The target was the protein component of bacterial ribonuclease P, the enzyme that trims the 5′ end of precursor tRNA. Its site spanned helices, strands and loops, mixing hydrophobic and basic side chains.

Target sequence: MFVSLRSPADFLAVYRTGTRSRKGGLLVIQAKRDDGIPRLGFVAGKKVGNAVQRNRAKRRMREAARRVDLPSGFDIVLVATAEVNDAAFPTLVDWLSDLLEANRMKIEGKRS

Starting antibody Fv: VH: QVQLQESGPGLVKPSETLSLTCTVSGSSLSGALYHWVRQPPGKGLEGLGVIDIYDKTYYNSALMSRVTISKDNSKSQVSLKMSSLTAADTAVYYCARQEVIEQTPVWGQGTTVTVSS VL: DIQMTQSPSSLSASLGDRVTISCSASQGINLTLNWYQQKPDGTVKLLIYYAFILSSGVPSRFSGSGSGTDYTLTISSLQPEDIATYYCQQGYGPVPTFGGGTKLEIK

Structure prediction before any mutation:
């Protein structure tokens, strides 16, 4: 369960403080906030394609996010390349799951 | 379509203050960070500073005592002031806009500033 | 400020060669790295952002990799239009800083 990350200010905070990992065509950036439902932002720039292709990439990332365990108390930005639209949906889910785990390990390593 | 155009004097004297203006068209200034970058002749790119969506400024530490960046939202302009000019400040000066959500920058065409007696 | 060290400062290669340019940061920058191409006429173009994401219109022969402090730009098969100077730039710290540049020439 998650809600949308909406304002430029909220995105900027994630970009400034977030932990980043990449796999395949996906970049995941996540930043700790207060406890609560995760907030997700979905970014697909012009390199993904036209408006239809960009909206498709955002929908696919949003649907993949419904298939994985999202860390509570985080703001999370998913950034697509064109490969997000080319990947099979299970592959996209696996990328996202692996990236969330990679970021979790980085964040817990910093605190240990 | 967002475009940036730098303007200002082409020739200034040593010890004077440089004033440059970046005019942004095709969008308001909001939701973006604005950078100033320069390139001396035959040398590399050097970032001068940035102004963020809160109007907070961050400056290159080597230059921070001489550099001021500001916005004028009503004119859609971002300004650079640099005091105590020397010949080493001769360069092409660029502004750049970095929209926050998508993060990809748009650069201006640059303006040449020569500091000479 | 985060210092960016770029190597080599200049490079000559033949058409079709694989070219690798290195960029090292004075501290970890968490993939927050851009690669720029500056053509001889002075025009500056973003090639790669977030270390590995190609900008719009950039040919697939360009790729980026790296993490932490160490990053690379690769051109898989050098073309005549790739004559340029290449700069890395970190966006992790509050003040963006650039590497010293790599001037690429074709033999």
């Amino acid at each position: 369960m998650f809600v949308s990350l909406r304002s430029p200010a909220d995105f900027l905070a994630v970009y400034r403080t977030g932990t980043r990992s990449r796999k395949g065509g996906l970049l995941v950036i996540q930043a700790k906030r207060d406890d609560g439902i995760p907030r997700l932002g979905f970014v697909a720039g012009k390199k993904v394609g036209n408006a239809v292709q960009r909206n498709r990439a955002k929908r696919r990332m949003r649907e993949a996010a419904r298939r994985v365990d999202l860390p509570s108390g985080f703001d999370i930005v998913l950034v697509a390349t064109a490969e997000v639209n080319d990947a099979a949906f299970p592959t996209l889910v696996d990328w996202l799951s692996d990236l969330l785990e990679a970021n979790r390990m980085k964040i817990e390593g910093k605190r240990s | 379509q967002v475009q940036l155009q730098e303007s200002g004097p082409g020739l200034v004297k040593p010890s004077e203050t440089l004033s440059l203006t970046c005019t942004v068209s095709g969008s308001s200034l909001s939701g973006a960070l604005y950078h100033w970058v320069r390139q001396p002749p035959g040398k590399g790119l050097e970032g001068l500073g940035v102004i963020d969506i809160y109007d907070k400024t961050y400056y290159n530490s080597a230059l921070m005592s001489r550099v001021t960046i500001s916005k004028d939202n009503s004119k859609s302009q971002v300004s650079l002031k640099m005091s105590s000019l020397t010949a080493a400040d001769t360069a092409v000066y660029y502004c750049a806009r970095q929209e926050v959500i998508e993060q990809t920058p748009v650069w201006g065409q640059g303006t040449t500033v020569t500091v000479s007696s | 400020d985060i210092q960016m060290t770029q190597s080599p400062s200049s490079l000559s290669a033949s058409l079709g060669d694989r070219v690798t340019i290195s960029c090292s940061a004075s501290q970890g920058i968490n993939l927050t790295l851009n690669w720029y191409q500056q053509k001889p006429d002075g025009t500056v173009k973003l090639l790669i952002y977030y270390a590995f994401i190609l900008s719009s219109g950039v040919p697939s022969r360009f790729s980026g990799s790296g993490s932490g402090t160490d990053y690379t730009l690769t051109i898989s098969s050098l073309q005549p239009e790739d004559i340029a100077t290449y700069y890395c730039q970190q966006g992790y710290g509050p003040v963006p800083t650039f590497g010293g540049g790599t001037k690429l020439e074709i033999k």

All structures and binding effects here were predicted, and none was measured. Numbering runs sequentially along each chain, and residues without a VH or VL label belong to the target. Each trial edited the reference, the best design so far.

## Trial 1: VH 58 and 103

In VH Y58S + VH Q103Y, the old tyrosine had grazed Arg16 and the glutamine had rested against Tyr15. The pair sharply lowered predicted affinity. Neither replacement held a steady contact, perhaps because serine was too short and tyrosine too bulky. New contacts from VH Val100 and VL Thr32 did not compensate.

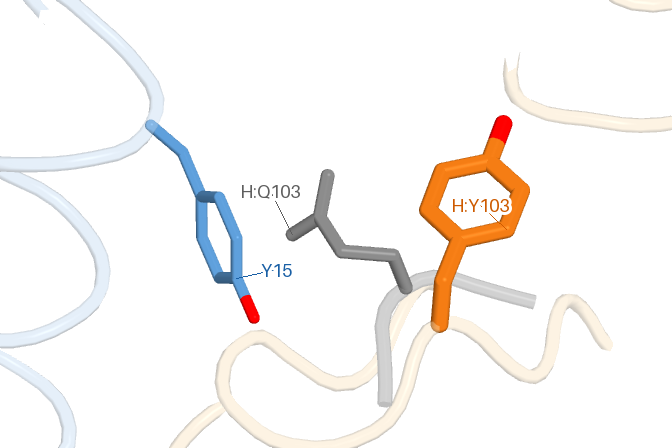
VH Q103Y beside Tyr15, with the old side chain gray, the new one orange and the target's residues blue. These views use one predicted model apiece and draw its polar contacts as dashes; a bond that most other predictions lack is treated as absent in the text.

## Trial 2: VH 102 and VL 52

VH E102I + VL F52Y replaced a glutamate skimming Val43, Ala44 and Gly45 and a phenylalanine lying against Arg22 and Leu27. The modelled grip loosened greatly. No reliable pose emerged, leaving the lost charge and added hydroxyl both suspect.

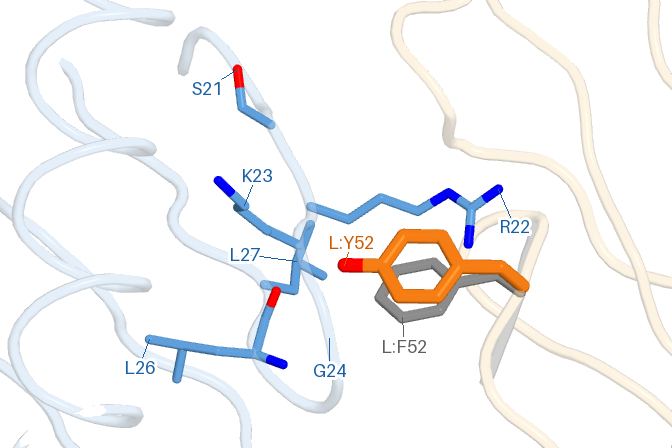
VL F52Y overlaid on the reference pose, near Arg22, Leu26 and Leu27.

## Trial 3: VH 31 and VL 52

VH G31D + VL F52P changed a glycine at the edge of Pro8 and the same phenylalanine. This was strongly unfavorable for predicted binding. The binder's placement became uncertain; proline may have distorted the loop as well as removing the aromatic ring.

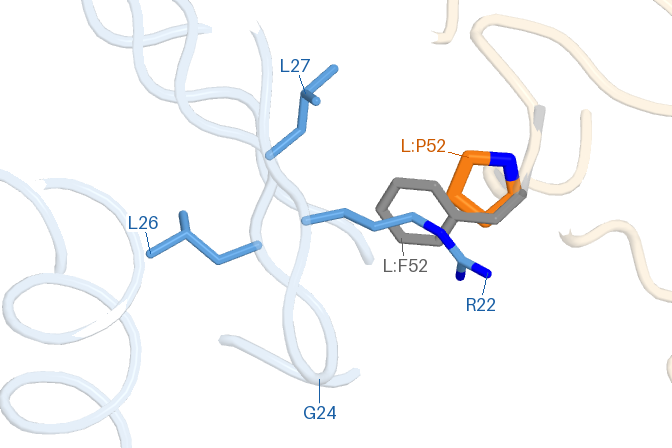
VL F52P overlaid on the reference pose, near Arg22 and Leu27.

## Trial 4: VH 53 and 102, VL 30 and 31

The edits were VH I53V + VH E102F + VL N30T + VL L31Y. VH Ile53 had covered Ala9 and Leu12, and VH Glu102 had brushed Val43. Both VL residues had met Arg20, the asparagine also hydrogen-bonding to the Gly18 and Arg20 backbone. With these applied, expected binding was greatly reduced. No dependable complex remained to reveal the cause.

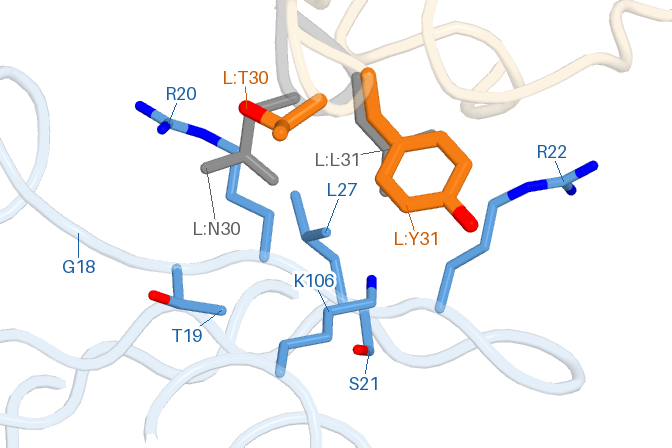
VL L31Y + VL N30T overlaid on the reference pose, near Gly18, Arg20 and Arg22.

## Trial 5: VH 54 and VL 52

VH Y54N + VL F52L removed two aromatic rings, one on Ala9 and the other on Arg22 and Leu27. The variant's computed affinity decreased steeply. Its pose was unresolved, though leucine may have been a poor substitute for a flat ring against arginine.

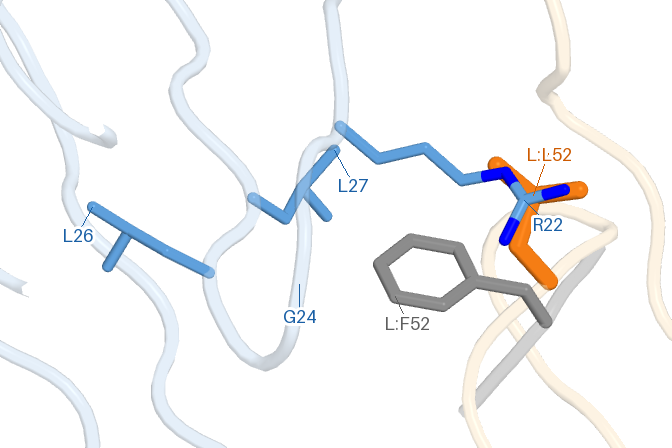
VL F52L overlaid on the reference pose, near Arg22 and Leu27.

## Trial 6: VL 32 and 53

VL T32V + VL I53W altered a threonine just reaching Arg20 and an isoleucine against Lys47 and Thr81. Together they raised predicted affinity, and the variant became the reference.

Valine settled against Arg20, while tryptophan spread across Arg22, Leu26, Leu27 and Thr81. This added nonpolar coverage plausibly outweighed the contacts lost between VL Leu31 and Arg20 and between VL Tyr50 and Tyr15.

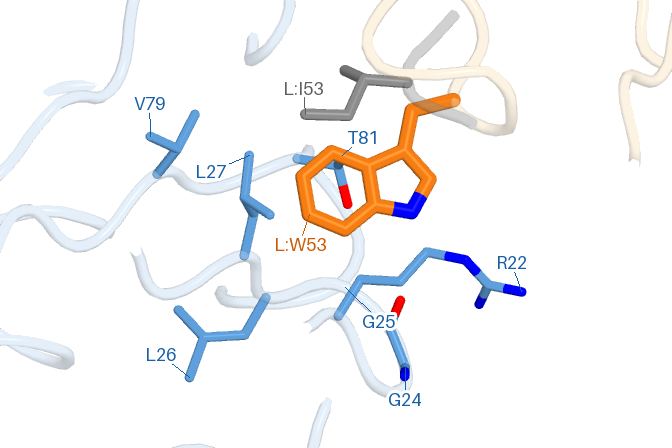
VL I53W with Arg22, Leu26, Leu27 and Thr81.

## Trial 7: VH 53 and VL 49, 55 and 56

In VH I53Q + VL Y49L + VL S55D + VL S56E, the isoleucine had covered Ala9 and Leu12, and the tyrosine Lys47. VL Ser55 had lacked a stable partner, and VL Ser56 had skimmed Lys46 and Lys47. The modelled hold weakened markedly. No trustworthy pose was found; a polar glutamine on the hydrophobic patch was one possible cause.

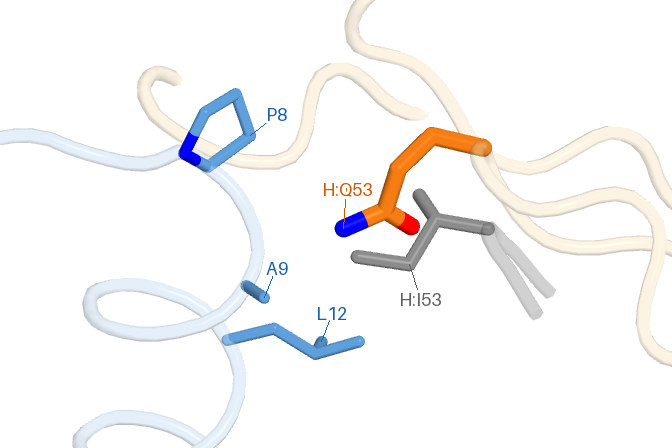
VH I53Q with Pro8, Ala9 and Leu12.

## Trial 8: VH 100 and 103

VH V100F + VH Q103F enlarged a valine nestled among Pro8, Phe11 and Leu12 and the glutamine on Tyr15. The pair was highly unfavorable for computed binding. The complex was poorly defined, possibly because two rings overcrowded an already occupied surface.

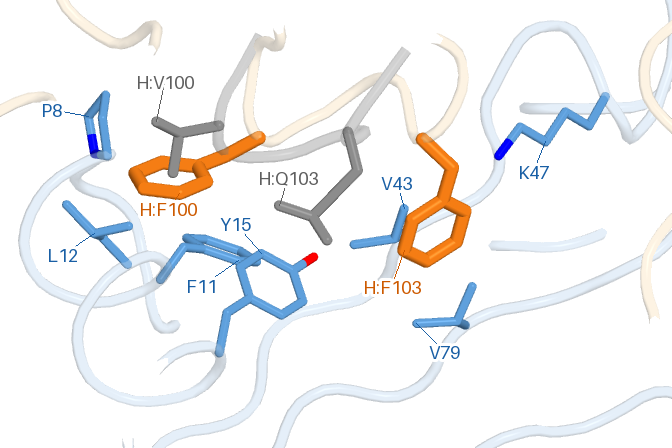
VH V100F + VH Q103F overlaid on the reference pose, near Pro8, Phe11, Leu12 and Tyr15.

## Trial 9: VH 53 and VL 30

VH I53L + VL N30F exchanged the isoleucine on Ala9 and Leu12 and an asparagine now only brushing Gly18 and Arg20. With both applied, predicted binding was much reduced. Leucine kept its partners and added Pro8, while phenylalanine grazed only Arg20. These contacts did not explain so large a loss.

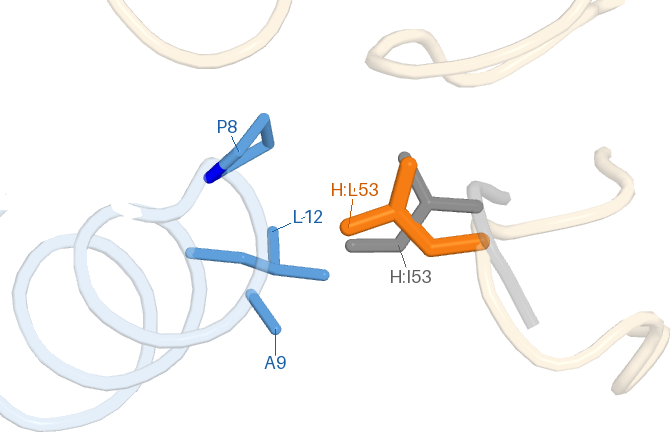
VH I53L with Pro8, Ala9 and Leu12.

## Trial 10: VH 31, 53 and 101, VL 52

The edits were VH G31L + VH I53F + VH I101M + VL F52Q. VH Gly31 had bordered Pro8, VH Ile53 had met Ala9 and Leu12, and VL Phe52 had lain on Arg22. VH Ile101 had contacted Pro8 and Phe11, with a backbone hydrogen bond to Tyr15. Expected affinity dropped sharply. Without a credible pose, no single edit could be blamed.

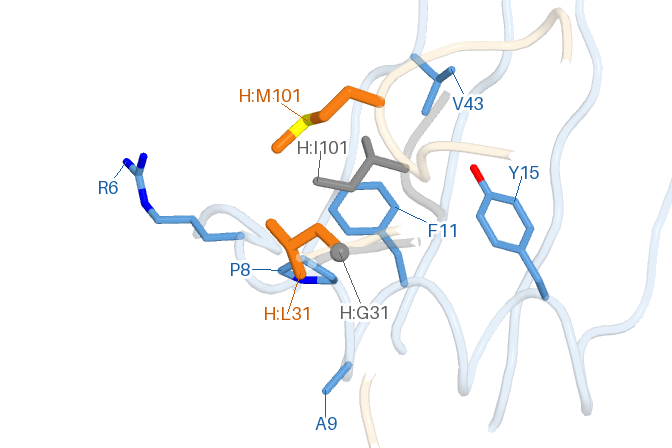
VH I101M + VH G31L overlaid on the reference pose, near Pro8, Phe11 and Tyr15.

## Trial 11: VL 30 and 55

VL N30D + VL S55D placed acids at the asparagine brushing Gly18 and Arg20 and at a serine with no lasting contact. They raised predicted affinity and were carried into the reference.

VL Asp30 lay against Arg20, forming a salt bridge and a hydrogen bond to its backbone. That pairing was the likelier source of the gain, although VL Asp55, still without a partner, might have complemented the basic surface from a distance.

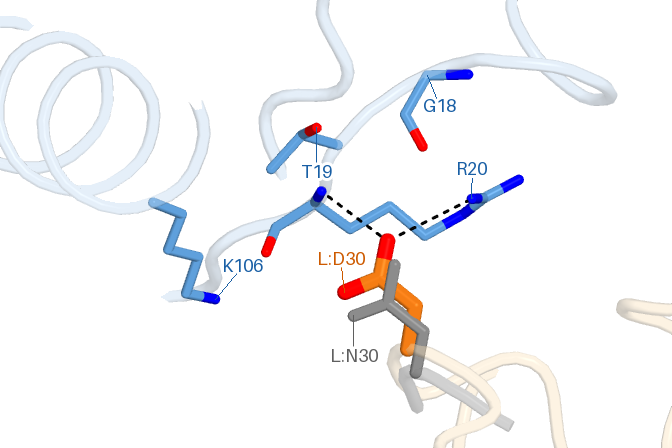
VL N30D with Gly18, Thr19 and Arg20.

## Trial 12: VH 52 and VL 30

VH D52I + VL D30Y replaced the aspartates salt-bridged to Arg16 and Arg20, respectively. The computed grip slackened severely. The binder had no well-defined position, consistent with the removal of two charged anchors.

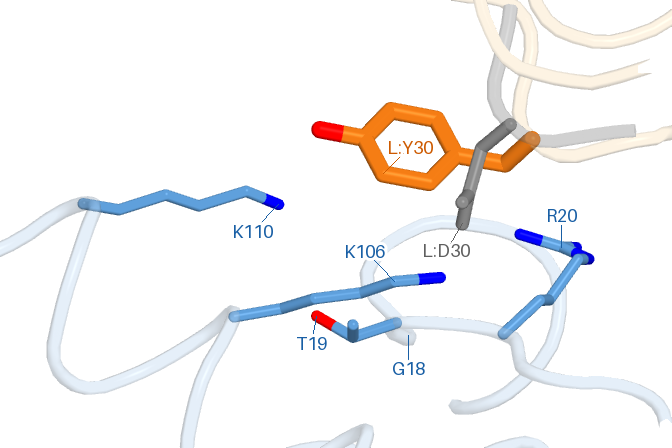
VL D30Y overlaid on the reference pose, near Gly18, Thr19 and Arg20.

## Trial 13: VH 54 and VL 53

VH Y54H + VL W53I changed a tyrosine lightly touching Ala9 and Leu12 and the tryptophan spanning Arg22, Leu26, Leu27, Val79 and Thr81. The pair was roughly neutral for predicted binding, and the reference stayed.

Histidine kept the light contacts, but isoleucine retained only Thr81. New packing elsewhere, on Pro8, Tyr15 and Arg22, may have compensated. Tryptophan thus appeared dispensable in this combination.

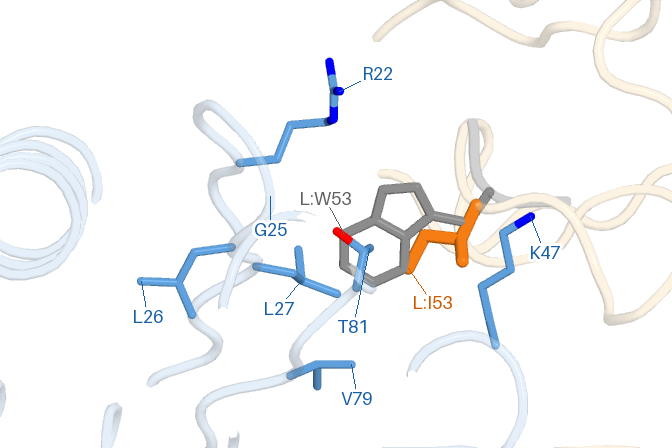
VL W53I with Arg22, Leu26, Leu27, Val79 and Thr81.

## Trial 14: VH 103 and VL 53

VH Q103Y + VL W53M replaced the glutamine on Tyr15 and the same tryptophan. With these applied, modelled binding was reduced. Methionine kept Leu27, Val79 and Thr81, while tyrosine again failed to engage Tyr15. Since the variant with isoleucine at VL 53 had fared better with less coverage, the glutamine's loss seemed the likelier cause.

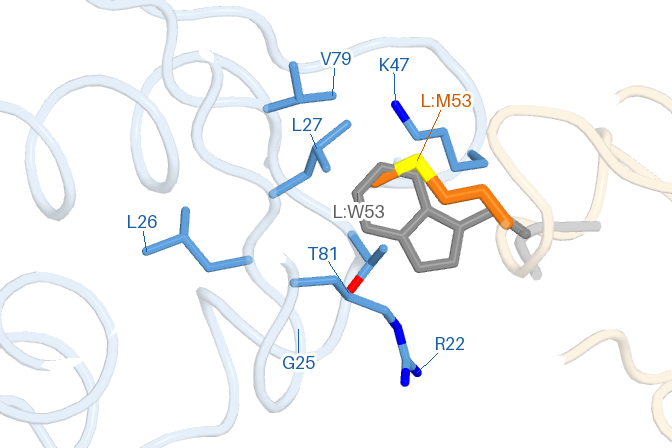
VL W53M with Arg22, Leu27, Val79 and Thr81.

## Trial 15: VH 31 and 52

VH G31D + VH D52H altered the glycine bordering Pro8 and the aspartate paired with Arg16. The variant's predicted affinity decreased greatly. VH Asp31 still only skimmed Pro8, and histidine merely grazed Leu12 and Arg16. The missing salt bridge was the probable cost, though VH Ile101 also lost Pro8 as VH Ile53 gained it.

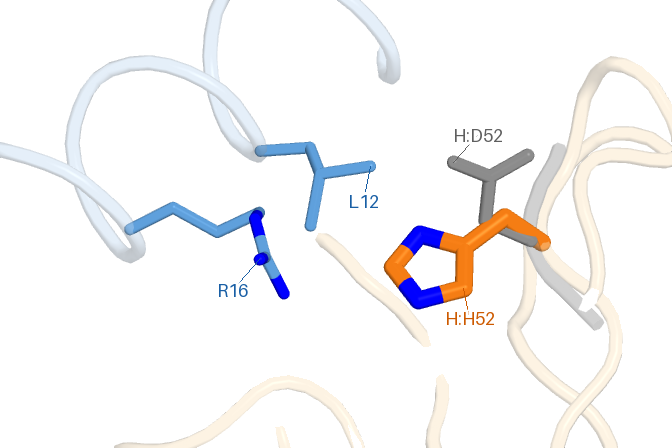
VH D52H with Leu12 and Arg16.

## Trial 16: VH 101 and 103, VL 31 and 52

In VH I101G + VH Q103Y + VL L31W + VL F52W, the two VH residues had together held Pro8, Phe11 and Tyr15. The leucine had brushed Arg22 and Leu27, and the phenylalanine had rested on Arg22. The edits lowered expected affinity drastically. No convincing pose remained; glycine may have left a cavity while the larger rings crowded their neighbors.

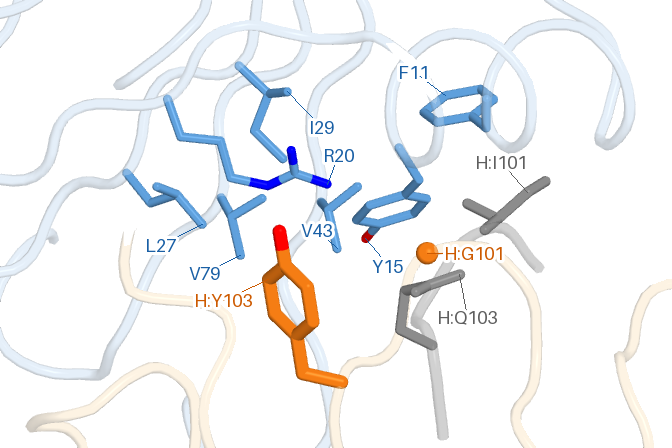
VH I101G + VH Q103Y overlaid on the reference pose, near Phe11, Tyr15 and Val43.

## Trial 17: VH 28, 33 and 54, VL 96

The edits were VH S28T + VH L33N + VH Y54H + VL P96A. The serine and proline had made no steady contact, the leucine had skimmed Leu12 and Arg16, and the tyrosine Ala9 and Leu12. The modelled grip tightened, and this variant became the reference.

Histidine now packed against Ala9, and VH Ile53 gained Pro8. Asparagine kept the light contacts, while threonine and alanine found no stable partner. A subtle adjustment of the loops was plausible, but no edit could be credited alone.

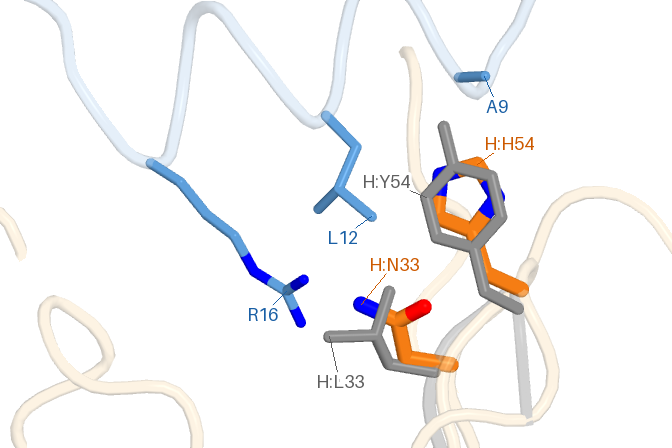
VH Y54H + VH L33N with Ala9, Leu12 and Arg16.

## What the predictions favored

The best design came from trial 17 and was predicted to bind far better than the start, with a confidently modelled interface. It carried VH S28T + L33N + Y54H and VL N30D + T32V + I53W + S55D + P96A.

Final sequence: VH: QVQLQESGPGLVKPSETLSLTCTVSGSTLSGANYHWVRQPPGKGLEGLGVIDIHDKTYYNSALMSRVTISKDNSKSQVSLKMSSLTAADTAVYYCARQEVIEQTPVWGQGTTVTVSS VL: DIQMTQSPSSLSASLGDRVTISCSASQGIDLVLNWYQQKPDGTVKLLIYYAFWLDSGVPSRFSGSGSGTDYTLTISSLQPEDIATYYCQQGYGPVATFGGGTKLEIK

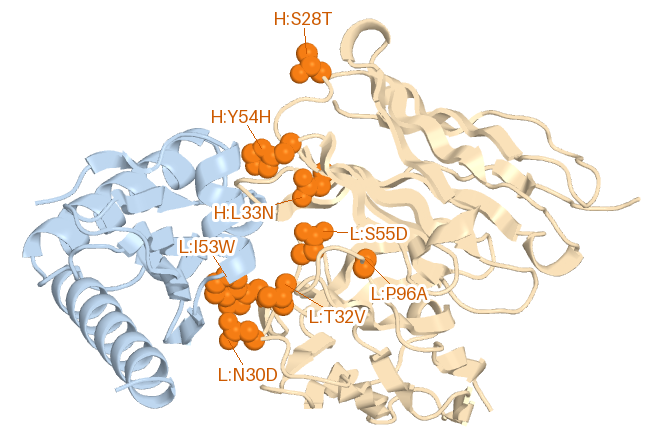
The final complex, with the target pale blue, the binder pale orange and side chains differing from the start as orange spheres.

The predictions favored aspartates at VH 52 and VL 30, paired with Arg16 and Arg20 and flanked by VH Tyr58 and VL Val32. The hydrophobic patch of Pro8, Ala9, Phe11 and Leu12 suited the branched side chains of VH Ile53, Val100 and Ile101, while Tyr15 suited VH Gln103. Aromatic rings at VL 49, 50 and 52 covered Lys47, Leu27 and Arg22, respectively. Tryptophan gave broad coverage at VL 53, although isoleucine was tolerated in one combination.

The changes to avoid were removing either salt bridge, placing rings at VH 100 or 103, and replacing VH Ile53 or VL Phe52. Every such variant lost predicted affinity, though each also carried other edits.